# Tuning a minibinder against the PAN domain of S-locus-specific glycoprotein

The target is the PAN domain of S-locus-specific glycoprotein from Brassica oleracea var. alboglabra.

Target sequence: CGEGDGFLRMSQMKLPETSEAVVDKRIGLKECREKCVRDCNCTGYANMDIMNGGSGCVMWTGELDDMRKYNAGGQDLYVKVA

Starting binder: SDYEYVAKADVLVDDDDDDDDDDDDDDYRFKIPNADLYRNKSTGNYLVRSGNRTYYLTPNKEFRLRIRRQ

The predicted pose of the binder on its target:
Amino acid sequence: CGEGDGFLRMSQMKLPETSEAVVDKRIGLKECREKCVRDCNCTGYANMDIMNGGSGCVMWTGELDDMRKYNAGGQDLYVKVA
Amino acid sequence: SDYEYVAKADVLVDDDDDDDDDDDDDDYRFKIPNADLYRNKSTGNYLVRSGNRTYYLTPNKEFRLRIRRQ
Repeated sequence: CGEGDGFLRMSQMKLPETSEAVVDKRIGLKECREKCVRDCNCTGYANMDIMNGGSGCVMWTGELDDMRKYNAGGQDLYVKVA
Repeated sequence: SDYEYVAKADVLVDDDDDDDDDDDDDDYRFKIPNADLYRNKSTGNYLVRSGNRTYYLTPNKEFRLRIRRQ
């Protein structure tokens, strides 16, 4: 865990591979961010479901693999940065 | 300054909807392994640095990346 960790909002993204992601559909993005801050292995987070204004929490640990930047559409991904 | 560091990443720029149908499909137009990824705070454009080279990625450019953390 680094002190002063922050997040970079990456827009228009295809989310990374989620087969090993941690999902919590009871919390929103704000609590998802806090969960990622507390977990030293967390590398990023995003909404689980962007419909209806966004809901649920997806967190990754380790590498963020198979991300893609689109020129339109996509969703927000928050990447932990030092 | 205007660029903020994002992470160490592998970056693949692939826009081949063209005609490489002869052999294999490993024809990446651009591959930058183990690079430093930056994002411009003002424009949102990405910049990739590898060795002594700098590659500017425009917003209309689609690309694939893998962000590595230790």

Every structure and every change in binding described here comes from computation, not from lab measurement.

## 1. Y46L, K61D and F63Q

In the starting binder, our first reference, Tyr46 rests against target Met10 and Lys69. Binder Lys61 grazes that lysine, while Phe63 packs against it and shares a backbone hydrogen bond with it. Does the Y46L/K61D/F63Q variant still hold onto the target as well?

No, its predicted hold is far weaker, and it has no reliable placement. Losing two aromatic rings may strip support from target Lys69, though no single mutation can be blamed.

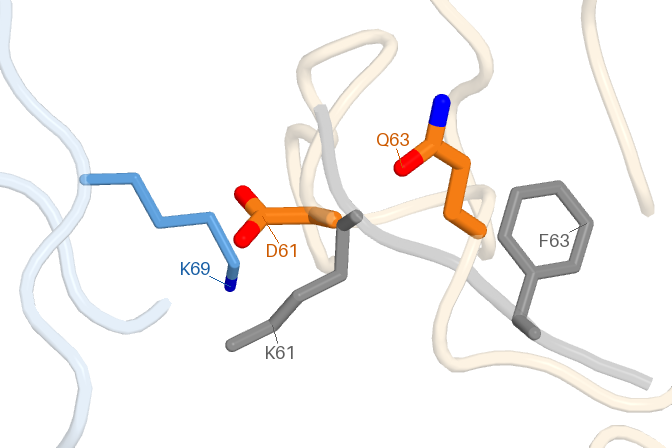
F63Q and K61D with target Lys69, showing old side chains in gray, new ones in orange and target residues in blue. Each close-up shows one of several predicted models, with close polar atoms joined by dashes; some don't hold up in repeat predictions, and the text doesn't count them.

## 2. R39Q and L65M

Binder Arg39 leans on target Leu8, and binder Leu65 meets target Met67 through packing and backbone pairing. How should R39Q/L65M rank against the reference?

Above it in predicted binding, so both mutations carry forward. Gln39 hydrogen-bonds to the backbone of target Arg9, while Met65 keeps the leucine's contacts and also reaches target Met10. Either the polar bond or the wider hydrophobic contact could account for the gain.

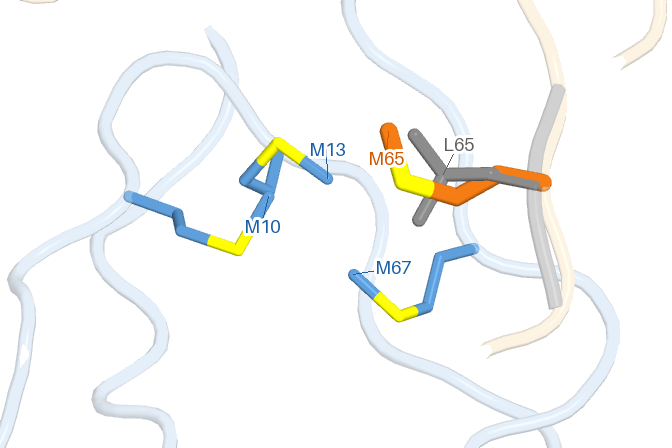
L65M with target Met10, Met13 and Met67.

## 3. E62M, R64N and R66W

Binder Glu62 lies against target Tyr70 and Asn71. Binder Arg64 forms a salt bridge with target Asp66, and binder Arg66 with target Glu63 and Asp65. Does E62M/R64N/R66W reduce the binder's hold?

Yes, the predicted hold drops sharply, and no dependable pose emerges. Neither asparagine nor tryptophan can replace an arginine's positive charge, so the variant probably fits this acidic target loop poorly.

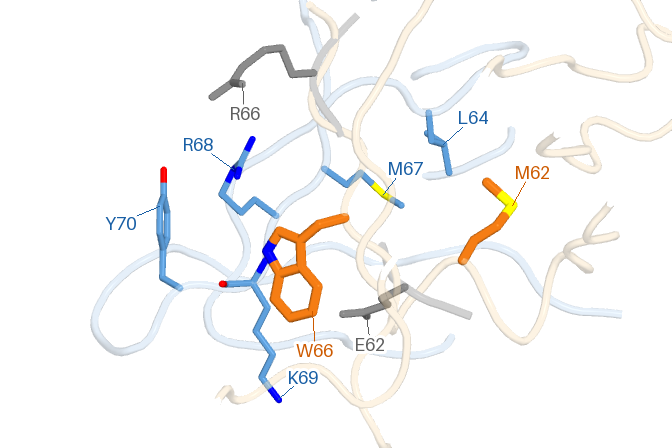
R66W and E62M with target Leu64, Met67, Arg68, Lys69 and Tyr70.

## 4. F63Q and R68Y

Binder Phe63 sits against target Lys69, whereas binder Arg68 only brushes target Glu63. Does F63Q/R68Y retain, exceed or fall short of the reference's binding?

It falls far short in the prediction, leaving the binder's position uncertain. F63Q is the likelier cause, since it alters the closer contact. Glutamine can still pair through its backbone, but offers no flat ring for the lysine's carbon chain to rest on.

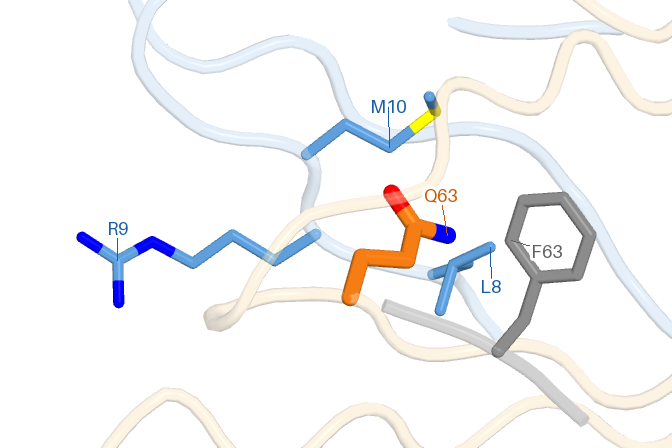
F63Q with target Leu8, Arg9 and Met10, the old binder overlaid on the new pose.

## 5. F63Q and M65V

Here the same change opposite target Lys69 joins a shortening of binder Met65, which touches target Met10 and Met67. What is the verdict on F63Q/M65V?

Strongly detrimental to predicted binding, again without a trustworthy pose. Every variant containing F63Q has fared badly, which suggests that the ring matters, although the mutation never appears alone.

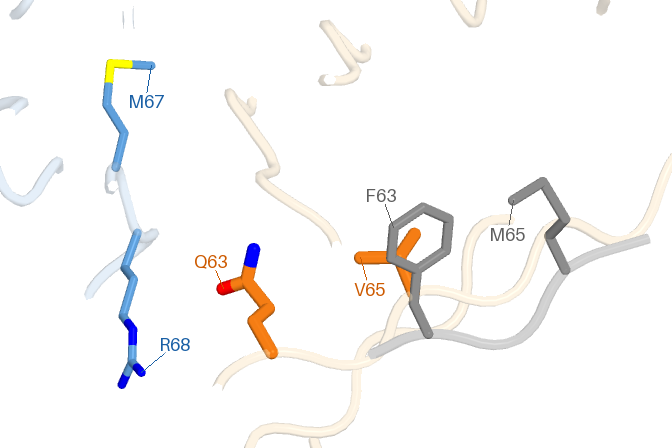
M65V and F63Q with target Met67 and Arg68.

## 6. M65L, R68H and R69A

Binder Met65 spans target Met10 and Met67, binder Arg68 skims target Glu63, and binder Arg69 lies against target Asn41, Thr43 and Gly62. Does M65L/R68H/R69A bind less well than the reference?

No, it is predicted to bind far better and becomes the new reference. The restored Leu65 keeps target Met67, His68 remains marginal, and Ala69 touches only target Gly62. Binder Arg64 also loses its salt bridge. These reduced contacts do not explain the gain, though smaller, less charged residues may settle more easily at the binder's tail.

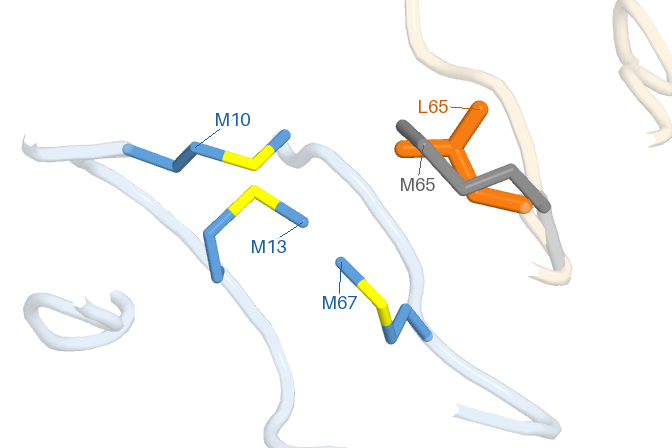
M65L with target Met10, Met13 and Met67.

## 7. P33I, L65I and H68Y

Binder Pro33 has no lasting target contact, Leu65 pairs with target Met67, and His68 grazes target Glu63. Where should P33I/L65I/H68Y rank?

Level with the reference in predicted binding, so it is not kept. Ile65 preserves the packing and backbone bond, suggesting that either aliphatic shape fits. Elsewhere, binder Arg64 regains its bridge to target Asp66, while binder Glu4 leaves target Leu8.

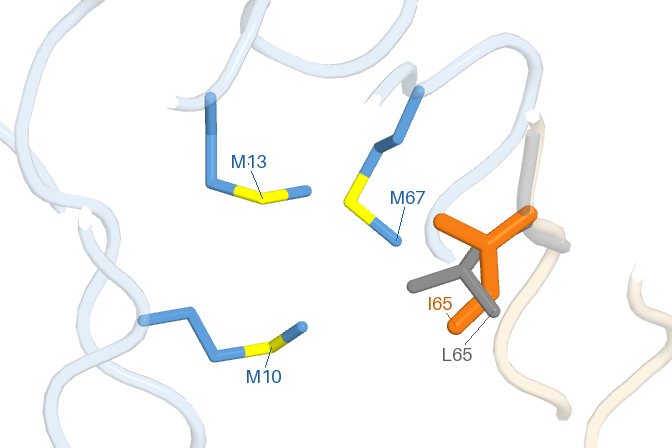
L65I with target Met10, Met13 and Met67.

## 8. E4V, V6I and Q39M

Binder Glu4 and Val6 both touch target Leu8, and binder Gln39 bonds to the backbone of target Arg9. Does E4V/V6I/Q39M loosen the hold?

No, the predicted hold is about the same, and the reference stays. All three new side chains meet target Leu8, but methionine gives up glutamine's hydrogen bond. Greasier packing may simply offset that loss.

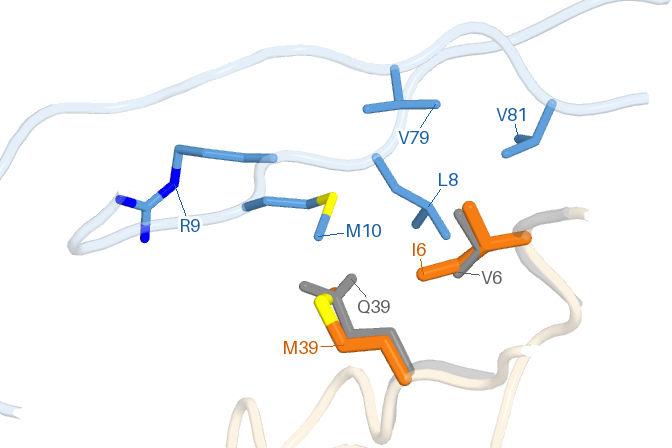
V6I and Q39M with target Leu8, Arg9, Met10, Val79 and Val81.

## 9. P59N and I67F

The backbone of binder Pro59 bonds to target Lys69. Binder Ile67 pairs with the backbone of target Leu64 and nestles among target Leu64, Met67 and Val79. Does P59N/I67F match, exceed or fall short of the reference?

Its computed binding falls far short. Yet Asn59 adds a hydrogen bond to target Lys69, and Phe67 additionally reaches target Met10. Next door, binder Arg66 loses its packing against target Glu63 and its bridge to target Asp65. The bulky ring may displace the strand, or losing proline may slacken the preceding loop.

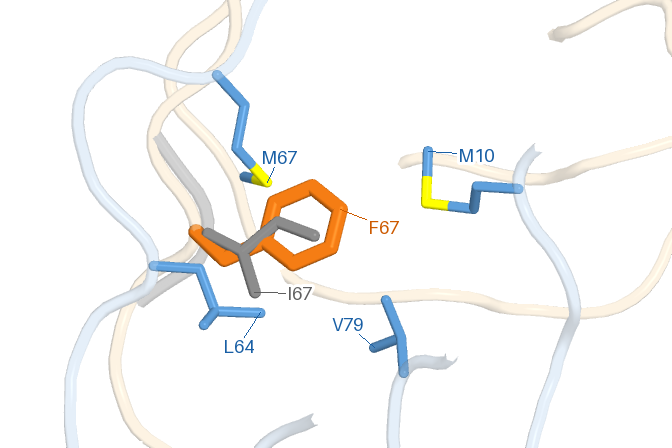
I67F with target Met10, Leu64, Met67 and Val79.

## 10. N60D and R66K

Binder Asn60 hardly reaches target Asn71, while binder Arg66 bridges to target Glu63 and Asp65. Does N60D/R66K bind less well?

No, it is expected to bind about as well, and the reference is unchanged. Lys66 lies against both acids but forms a salt bridge only with target Glu63. In this setting, keeping the positive charge seems sufficient.

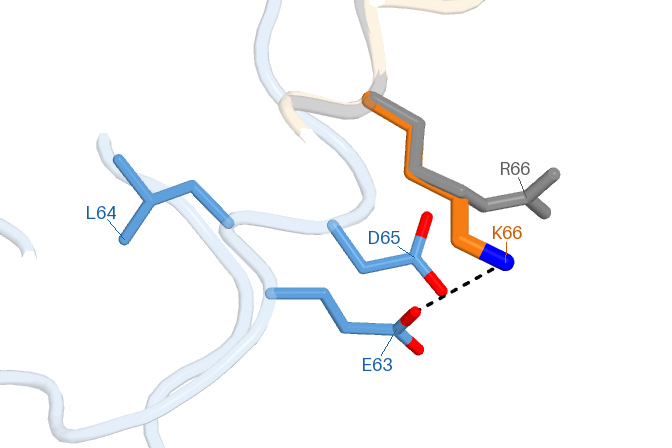
R66K with target Glu63, Leu64 and Asp65.

## 11. D18G and I32M

Asp18 sits in a binder loop and Ile32 in its second strand, neither in steady contact with the target. What is the verdict on D18G/I32M?

Slightly beneficial to predicted binding, making this the new reference. Neither new residue engages the target, so the contacts offer no explanation. A subtle effect on the binder's own fold is possible.

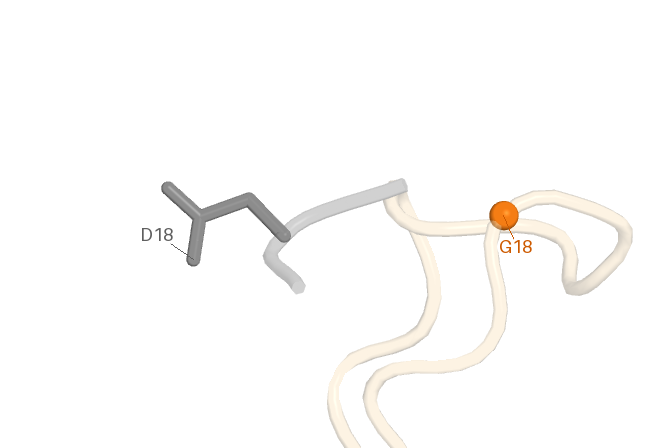
D18G, with no target residue near enough to draw.

## 12. V6I and Y46F

Binder Val6 touches target Leu8, and binder Tyr46 rests on target Met10. Does V6I/Y46F hold on as well as before?

No, the modelled hold is much weaker. Ile6 gains target Val79 and Phe46 gains target Lys69, but binder Gln39 and Pro59 lose their hydrogen bonds to target Arg9 and Lys69. V6I is tolerated in variant 8, so suspicion falls on the missing tyrosine hydroxyl, which may help organize its polar surroundings.

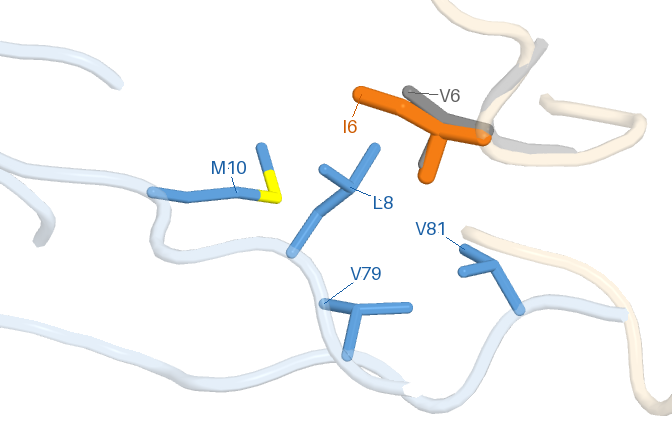
V6I with target Leu8, Met10, Val79 and Val81.

## 13. V6I and R29P

Binder Val6, against target Leu8, now changes alongside Arg29, a second-strand residue with no stable target contact. How should V6I/R29P rank?

Level with the reference in predicted binding, and neither mutation is kept. Ile6 again reaches target Val79, while Pro29 stays out of the interface. This strengthens the inference that Y46F drives the loss in variant 12.

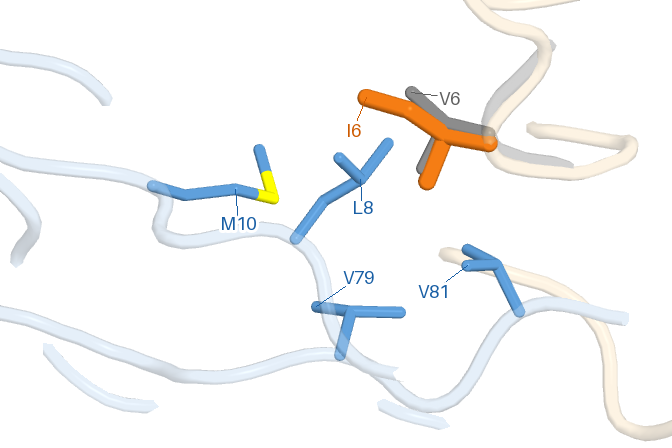
V6I beside target Leu8, Met10, Val79 and Val81.

## 14. Y5R and K41L

Binder Tyr5 only skims target Leu8 and Val81, and binder Lys41 has no regular partner on the target. Does Y5R/K41L weaken the hold?

No, the predicted hold is essentially unaffected, and the reference stands. Arg5 makes the same faint contacts, Leu41 brushes target Leu8, and binder Val6 picks up target Val79. Both mutated positions appear peripheral to the interface.

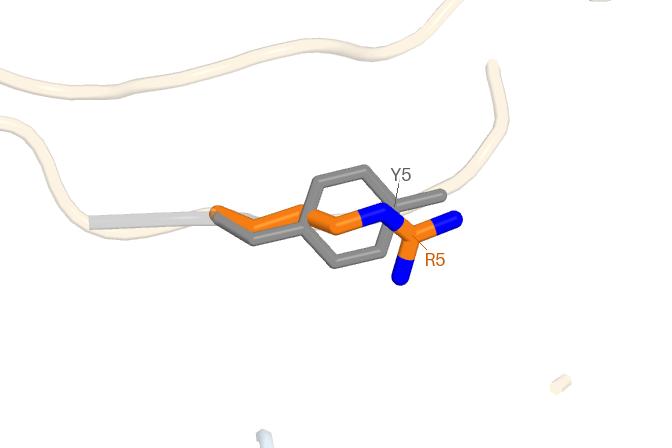
Y5R, with no target residue close enough to show.

## 15. Y5V and R66K

Binder Tyr5 grazes target Leu8 and Val81. Binder Arg66 lies against target Glu63 and Asp65, now bridging only to the latter. Does Y5V/R66K bind less well than the reference?

Yes, far less well by prediction, with no credible pose. The contacts do not explain this, since variant 10 tolerates Lys66 and variant 14 does without Tyr5. Binder position 5 may need a longer side chain than valine, or lysine may substitute poorly in this background.

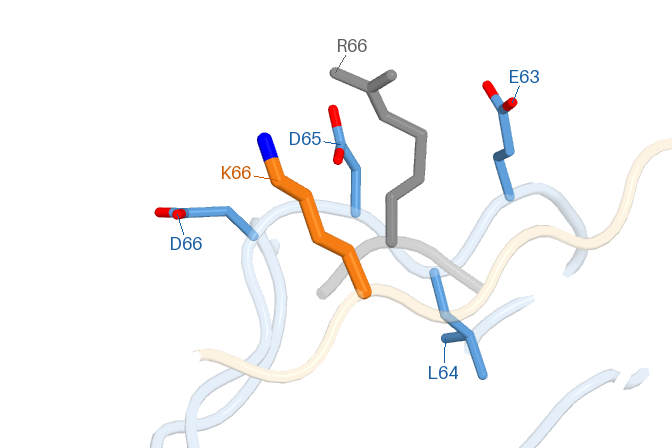
R66K with target Glu63, Leu64, Asp65 and Asp66.

## What this target wants from a binder

The best design is variant 11, which carries D18G, I32M, R39Q, R68H and R69A. It is predicted to bind far better than the start, with a confidently modelled interface.

Final binder: SDYEYVAKADVLVDDDDGDDDDDDDDDYRFKMPNADLYQNKSTGNYLVRSGNRTYYLTPNKEFRLRIHAQ

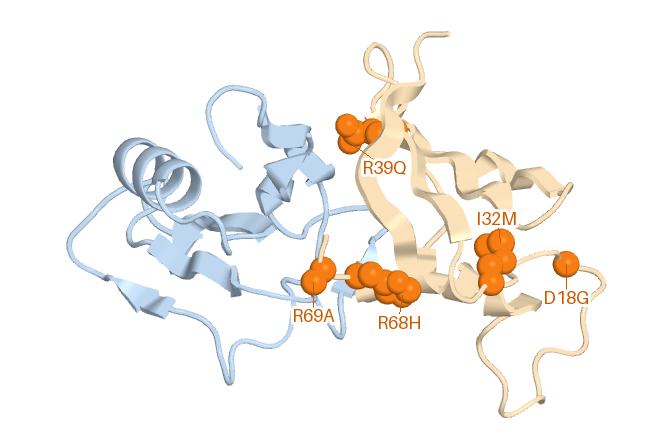
The final complex, with the target pale blue, the binder pale orange and side chains that differ from the start as orange spheres.

The predictions favor a binder strand whose residues 63, 65 and 67 pair with the backbones of target Lys69, Met67 and Leu64. Along it, they favor phenylalanine at 63, a medium hydrophobic side chain such as leucine at 65, and isoleucine at 67. Binder position 66 suits a positive charge facing target Glu63 and Asp65, with arginine the safer choice.

Around that strand, the favored arrangement puts binder Val6 on target Leu8, Tyr46 on target Met10, and Glu62 against target Tyr70 and Asn71. Binder Gln39 and Pro59 supply hydrogen bonds, and His68 and Ala69 are favored together in the tail.

The predictions argue against stripping the strand's charges and, with the caveat that each comes with other mutations, against F63Q, I67F, P59N, Y5V and replacing Tyr46. Extra contacts alone are a poor guide, as added packing can come with lost polar bonds and much weaker predicted binding.